# Side-chain changes in a minibinder for a Campylobacter RepL protein

The target was a plasmid replication protein RepL domain-containing protein from Campylobacter.

Target sequence: MSEQIKLAIFSAILGDKKVRIIDFISQNVDENGFLNTTISELCKTLDISKPTAIATFKMLQNAGVLKRIKNGVYELSQKSQIC

Starting binder: SKEMEKEIKYLRKELEKIIKENKLTEAQIAKLALMALRADLKNSEDFLDFFDKWVEAEKAAAQ

This is the structural model for those sequences.
């Protein structure tokens, strides 16, 4: 199933901007589960407002799927939080 | 394409039913989206099954 179909479905539910941020995260996490970006860099790359990006990152952190290690470094959960 | 649009509409409606039935928050939906984009999902059935399994796991963890 194509990434385009997944993106379209989620955009209808979450809105385009949040999904573009989530897609960026999914594509830029390294094999160790680290995302190396500042929010400022992400906003410039995606042409998205800083408040939108901050809110989206906060939402993912509150959901427990993303953790801020330090400025410009985030860790994605390597395990599903099923248990 | 017209077939792609029909598939998107179908899957969106099915996913919205799962969201409503399980009272998923926007944060949970965003987490699911991130996990689904990283998953190797072959087709529409696989996509919906992924969400059903995730929802059941989330409910079990909340106990």
């Amino acid at each position: 199933m194509s990434e385009q179909i997944k993106l379209a479905i989620f955009s209808a539910i979450l809105g385009d901007k949040k999904v573009r941020i989530i897609d960026f995260i999914s594509q830029n996490v390294d094999e160790n589960g680290f995302l190396n970006t500042t929010i400022s860099e992400l906003c410039k790359t995606l042409d998205i407002s800083k408040p939108t990006a901050i809110a989206t990152f906060k939402m993912l952190q509150n959901a427990g799927v993303l953790k801020r290690i330090k400025n410009g470094v985030y860790e994605l959960s390597q395990k599903s939080q099923i248990c | 394409s017209k077939e792609m649009e029909k598939e998107i509409k179908y899957l969106r409606k099915e996913l919205e039913k799962i969201i409503k039935e399980n009272k998923l928050t926007e944060a949970q939906i965003a987490k699911l989206a991130l996990m689904a984009l990283r998953a190797d999902l072959k087709n529409s059935e696989d996509f919906l099954d992924f969400f059903d399994k995730w929802v059941e796991a989330e409910k079990a963890a909340a106990q």

Every binding outcome below was judged from a predicted structure, so both structures and outcomes were computed rather than measured.

## Phenylalanine 51 to tyrosine

Per the model, binding moved downward from the starting design after phenylalanine 51 became tyrosine. Either ring, on binder helix 3, rested against target Phe10. The added hydroxyl may have suited these nonpolar surroundings poorly.

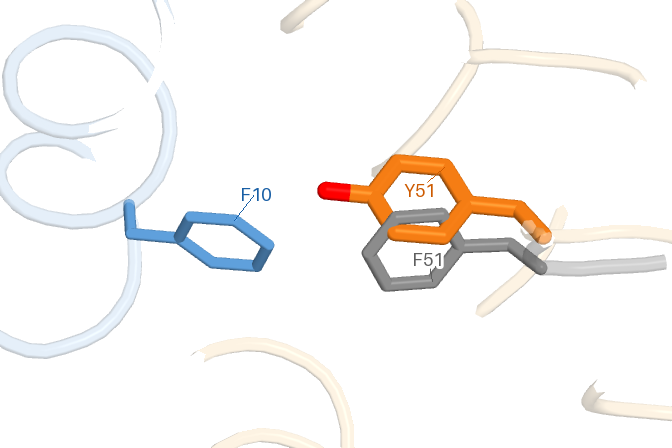
Phenylalanine 51 (gray) to tyrosine (orange), with target Phe10 (blue). Only one of the repeated predictions is pictured each time, with dashes for its possible hydrogen bonds; the text goes by what most predictions agree on, which may be fewer bonds.

## Arginine 12 to proline

The predicted outcome of arginine 12 to proline was a loss of engagement. Proline kept target Ala12 and added Ile9, but binder Leu15 and Phe51 lost target Phe10. Lacking a backbone amide hydrogen, proline probably disturbed helix 1.

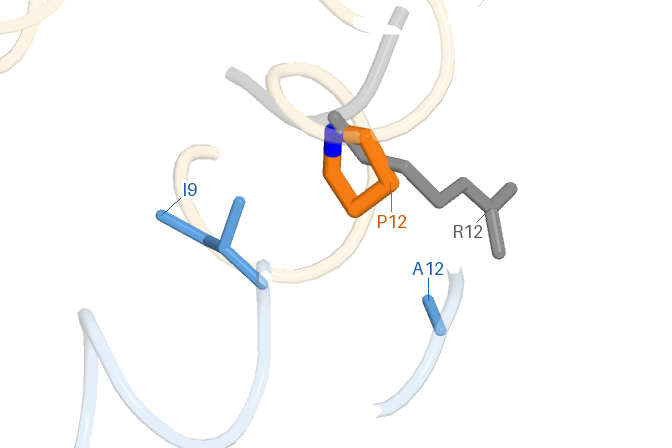
Arginine 12 to proline, with target Ile9 and Ala12.

## Alanine 57 to glutamate

Alanine 57 to glutamate registered essentially no difference in modelled binding. Neither residue at this helix 3 position made lasting contact with the target.

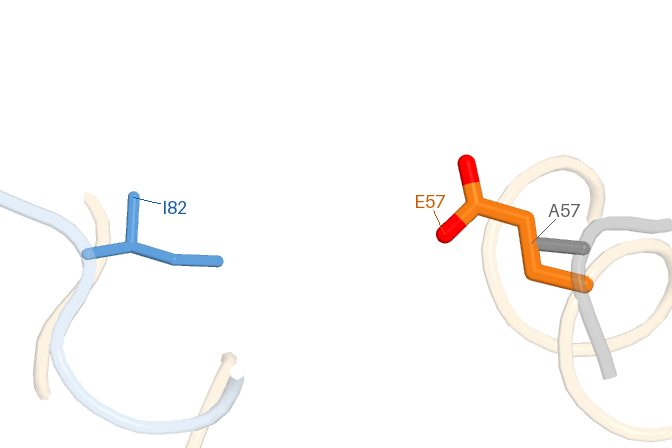
Alanine 57 to glutamate, with target Ile82.

## Methionine 35 to leucine

Following the change of methionine 35 to leucine, the complex was predicted to be more stable, and this variant became the current lead. The helix 2 side chain shifted from target Ser80 to Val65, plausibly a better hydrophobic match. Binder Arg38 also gained a hydrogen bond to the backbone of target Ser26.

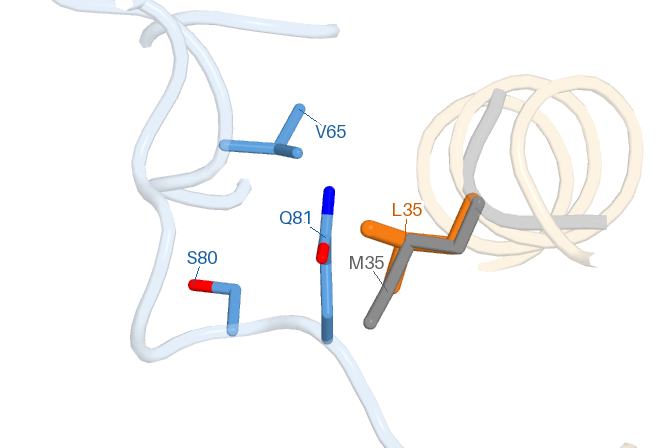
Methionine 35 to leucine, with target Val65, Ser80 and Gln81.

## Alanine 30 to tyrosine

After alanine 30 became tyrosine, computed binding fell below that of the current lead. On helix 2, alanine had touched only target Met59, whereas tyrosine also reached Leu14, Lys18, Thr56 and Leu60. However, binder Glu26 lost its salt bridge to target Lys18, suggesting that the ring crowded out a useful interaction.

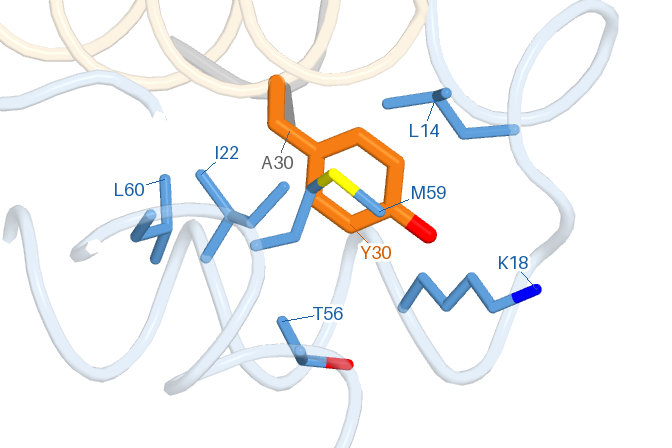
Alanine 30 to tyrosine, with target Leu14, Lys18, Ile22, Thr56, Met59 and Leu60.

## Leucine 37 to tyrosine

The result of leucine 37 to tyrosine was a large loss in predicted engagement. Leucine, on helix 2, had nestled among target Lys6, Leu7, Ile22 and Asp23. Tyrosine hydrogen-bonded to the Leu7 backbone but lost Ile22, and the backbones of binder Ala36 and Ala39 lost their hydrogen bonds to target Lys6. The ring was probably too bulky for this site.

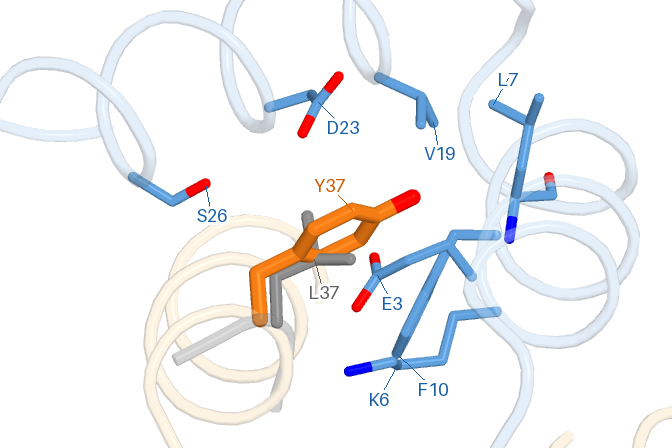
Leucine 37 to tyrosine, with target residues including Lys6, Leu7, Phe10, Asp23 and Ser26.

## Leucine 34 to histidine

Leucine 34 to histidine was a regression from the current lead in modelled binding. From helix 2, leucine had met target Ile22, Ile25, Ser26, Leu60, Val65 and Leu76. Histidine retained only Val65 and Leu76, its polar ring apparently a poor match for this largely aliphatic pocket.

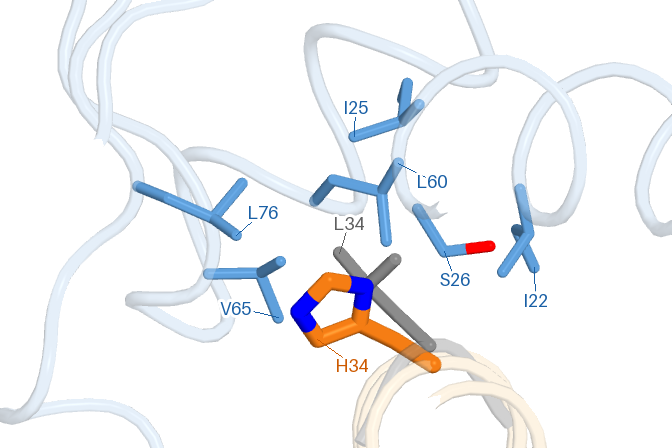
Leucine 34 to histidine, with target Ile22, Ile25, Ser26, Leu60, Val65 and Leu76.

## Tryptophan 54 to methionine

With tryptophan 54 changed to methionine, the modelled complex was more stable, and Met54 joined Leu35 in the current lead. Tryptophan, on helix 3, had leaned on target Ile82, while methionine had no consistent partner in this variant. Binder Glu26 gained packing against target Lys18, as did binder Leu37 against target Phe10, so the slimmer side chain may have let helix 2 settle.

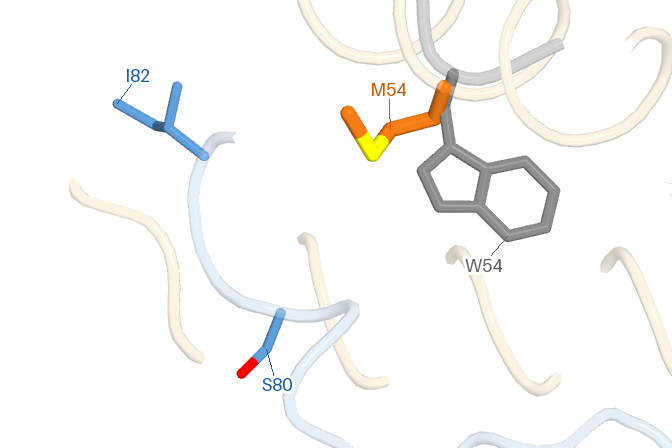
Tryptophan 54 to methionine, with target Ser80 and Ile82.

## Lysine 31 to methionine

Predicted binding moved neither up nor down after lysine 31 became methionine. This helix 2 position kept target Ala63 and Val65 and added Lys79, which also formed a salt bridge with binder Glu58. The packing recently gained by binder Glu26 and Leu37 disappeared, perhaps cancelling any benefit. Lysine was retained.

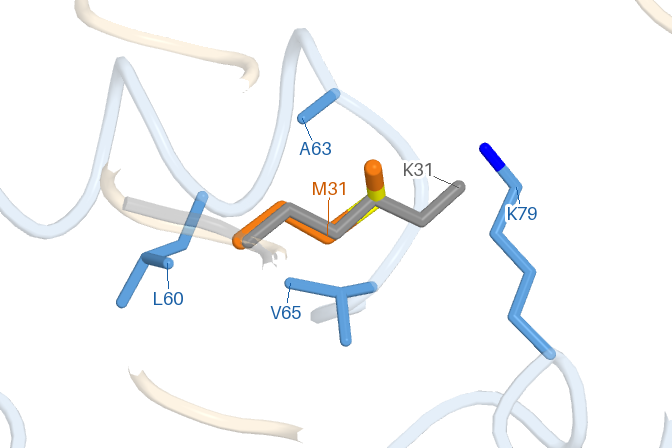
Lysine 31 to methionine, with target Leu60, Ala63, Val65 and Lys79.

## Phenylalanine 47 to tryptophan

The outcome of phenylalanine 47 to tryptophan was a loss in computed engagement. The helix 3 ring stayed on target Ile9 and Phe10 but exchanged Met1 for Lys6. Binder Leu41 also stopped packing against target Met1, suggesting that the larger indole unsettled the fit around the target's N terminus.

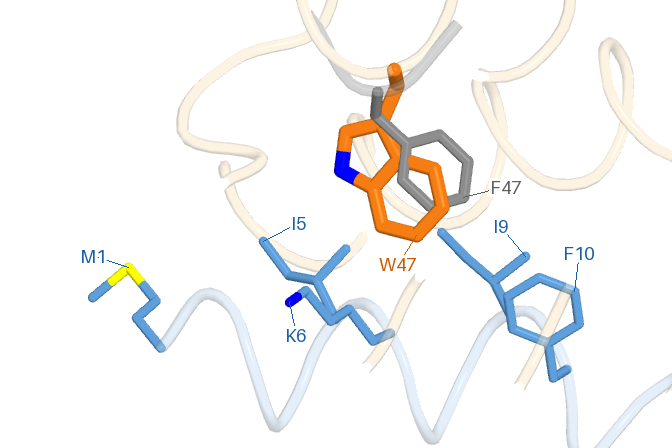
Phenylalanine 47 to tryptophan, with target Met1, Ile5, Lys6, Ile9 and Phe10.

## Phenylalanine 51 to tryptophan

Phenylalanine 51 to tryptophan came out about level with the current lead in predicted binding and was not kept. Both rings touched target Phe10, although binder Ile29 lost target Ile13. Tolerance of this larger ring suggested that size alone had not caused the setback with tyrosine.

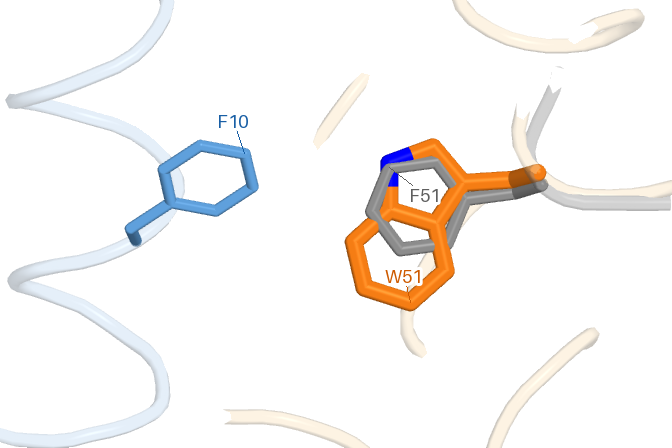
Phenylalanine 51 to tryptophan, with target Phe10.

## Phenylalanine 51 to alanine

Following the change of phenylalanine 51 to alanine, the complex was computed to be more stable, and Ala51 entered the current lead. Alanine no longer reached target Phe10, but binder Leu32 now did. Binder Ala27 and Ala33 gained target Met59 and Ile22, respectively, while binder Glu26 and Leu37 gave up some packing. Removing the ring may have allowed helix 2 to seat more favorably.

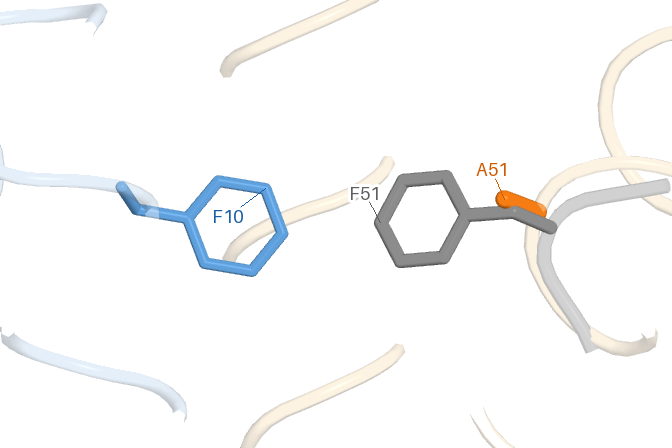
Phenylalanine 51 to alanine, with target Phe10.

## Alanine 36 to glutamine

Per the model, binding held roughly steady after alanine 36 became glutamine, so alanine stayed. Both helix 2 residues touched target Phe10 and hydrogen-bonded to target Lys6 through their backbone, an interaction that needs no particular side chain.

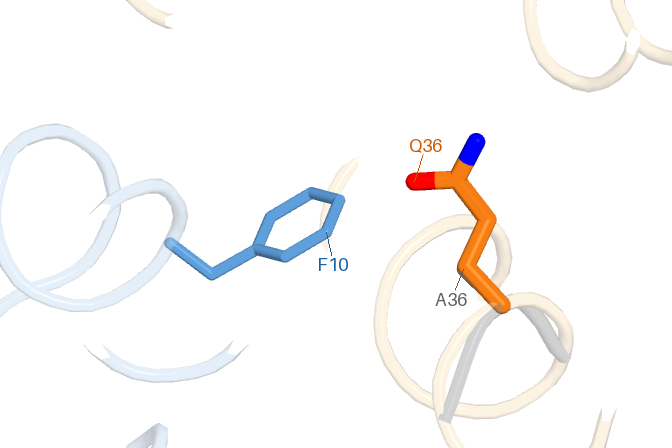
Alanine 36 to glutamine, with target Phe10.

## Leucine 41 to valine

Leucine 41 to valine had no clear effect on predicted engagement and was set aside. The shorter loop residue preserved the contacts with target Met1 and Lys6, including the backbone-to-backbone hydrogen bond with Met1.

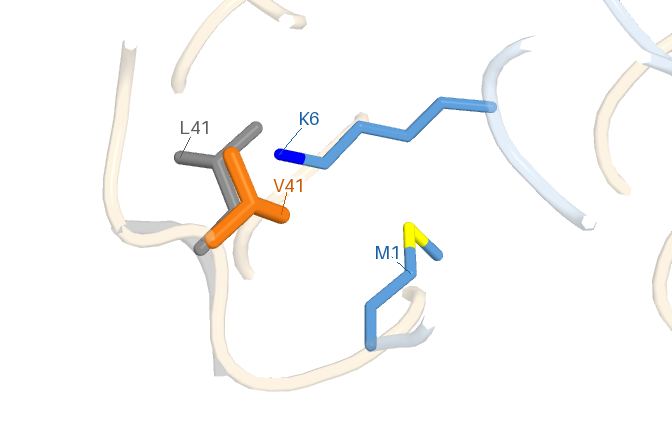
Leucine 41 to valine, with target Met1 and Lys6.

## Alanine 36 to glutamate

Alanine 36 to glutamate roughly matched the current lead in computed binding and was not adopted. The backbone bond to target Lys6 and the contact with target Phe10 persisted, but the new carboxylate formed no salt bridge with that lysine.

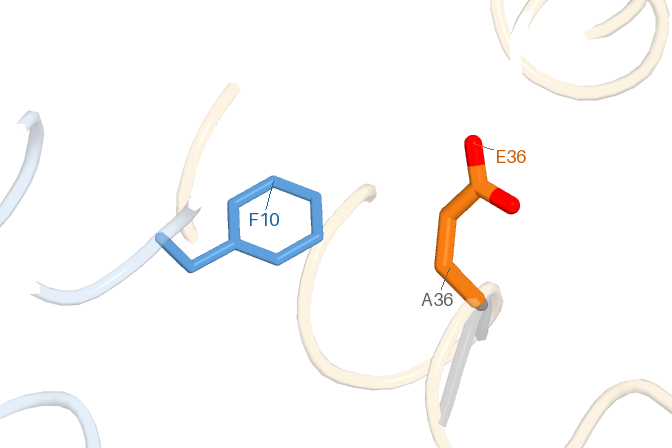
Alanine 36 to glutamate, with target Phe10.

## Isoleucine 18 to methionine

After isoleucine 18 became methionine, the predicted complex was about equally stable, and the current lead stood. Neither side chain at this helix 1 position engaged the target consistently.

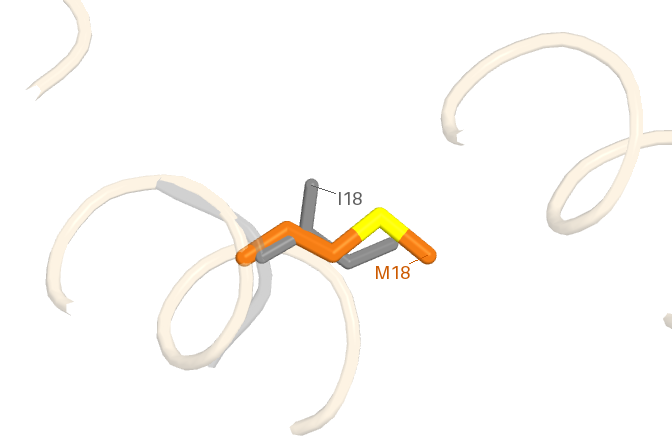
Isoleucine 18 to methionine, with no target residue near enough to draw.

## Alanine 39 to lysine

Modelled binding neither rose nor fell appreciably when alanine 39 became lysine, and alanine was kept. This loop position bonded to target Lys6 through its backbone in both cases, and the longer side chain found no partner on the target.

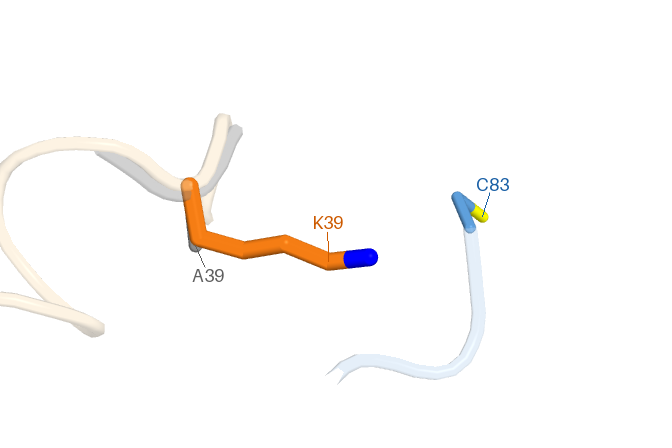
Alanine 39 to lysine, with target Cys83.

## Leucine 41 to phenylalanine

The outcome of leucine 41 to phenylalanine was no real difference in expected engagement, so leucine remained. The ring kept the same contacts with target Met1 and Lys6. Binder Lys42 lost its backbone hydrogen bond with target Met1, possibly offset by new helix 1 contacts with target Met1 and Ile5.

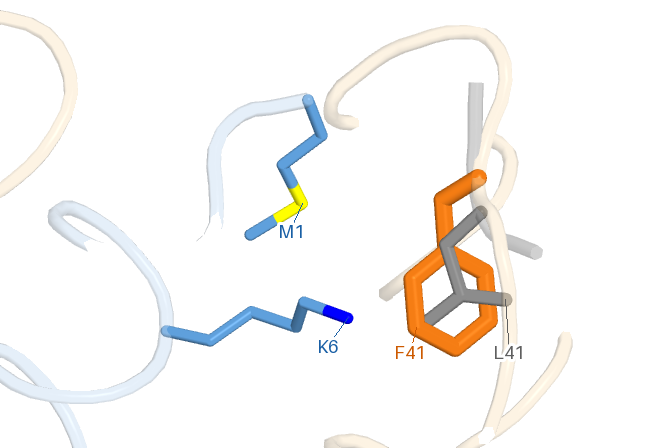
Leucine 41 to phenylalanine, with target Met1 and Lys6.

## The final design

The best variant combined methionine 35 to leucine, phenylalanine 51 to alanine and tryptophan 54 to methionine. It was predicted to bind far better than the starting design. In its confidently modelled interface, binder Leu35, Phe50 and Met54 all touched target Ile82.

Final binder: SKEMEKEIKYLRKELEKIIKENKLTEAQIAKLALLALRADLKNSEDFLDFADKMVEAEKAAAQ

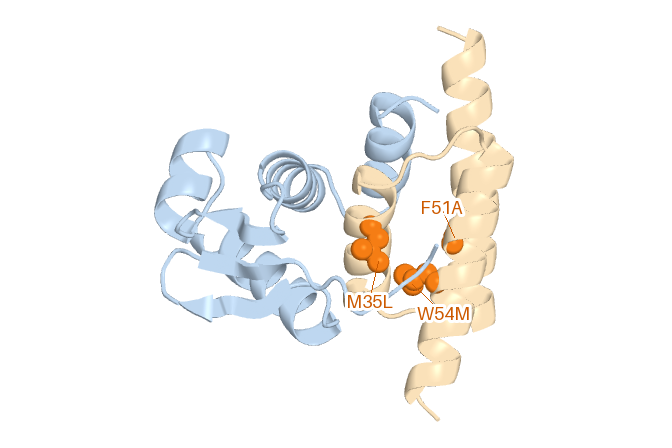
The final complex, with the target pale blue, the binder pale orange and the changed side chains as orange spheres.

## What this target wants from a binder

The predictions favored a mostly hydrophobic interface centered on binder helix 2: leucines at 34 and 37 around target Ile22, leucine at 35 against target Val65, and a small residue at 30 beside the salt bridge from binder Glu26 to target Lys18. Helix 1 covered target Ile5, Ile9 and Ile13, while binder Phe47 met target Met1, Ile9 and Phe10. Elsewhere on helix 3, alanine at 51 and methionine at 54 were preferred to the original aromatics.

Binder positions 36, 39 and 41 held target Lys6 and Met1 through backbone hydrogen bonds and tolerated every replacement tried. The predictions disfavored proline at 12, histidine at 34, tryptophan at 47, and tyrosine at 30, 51 and especially 37.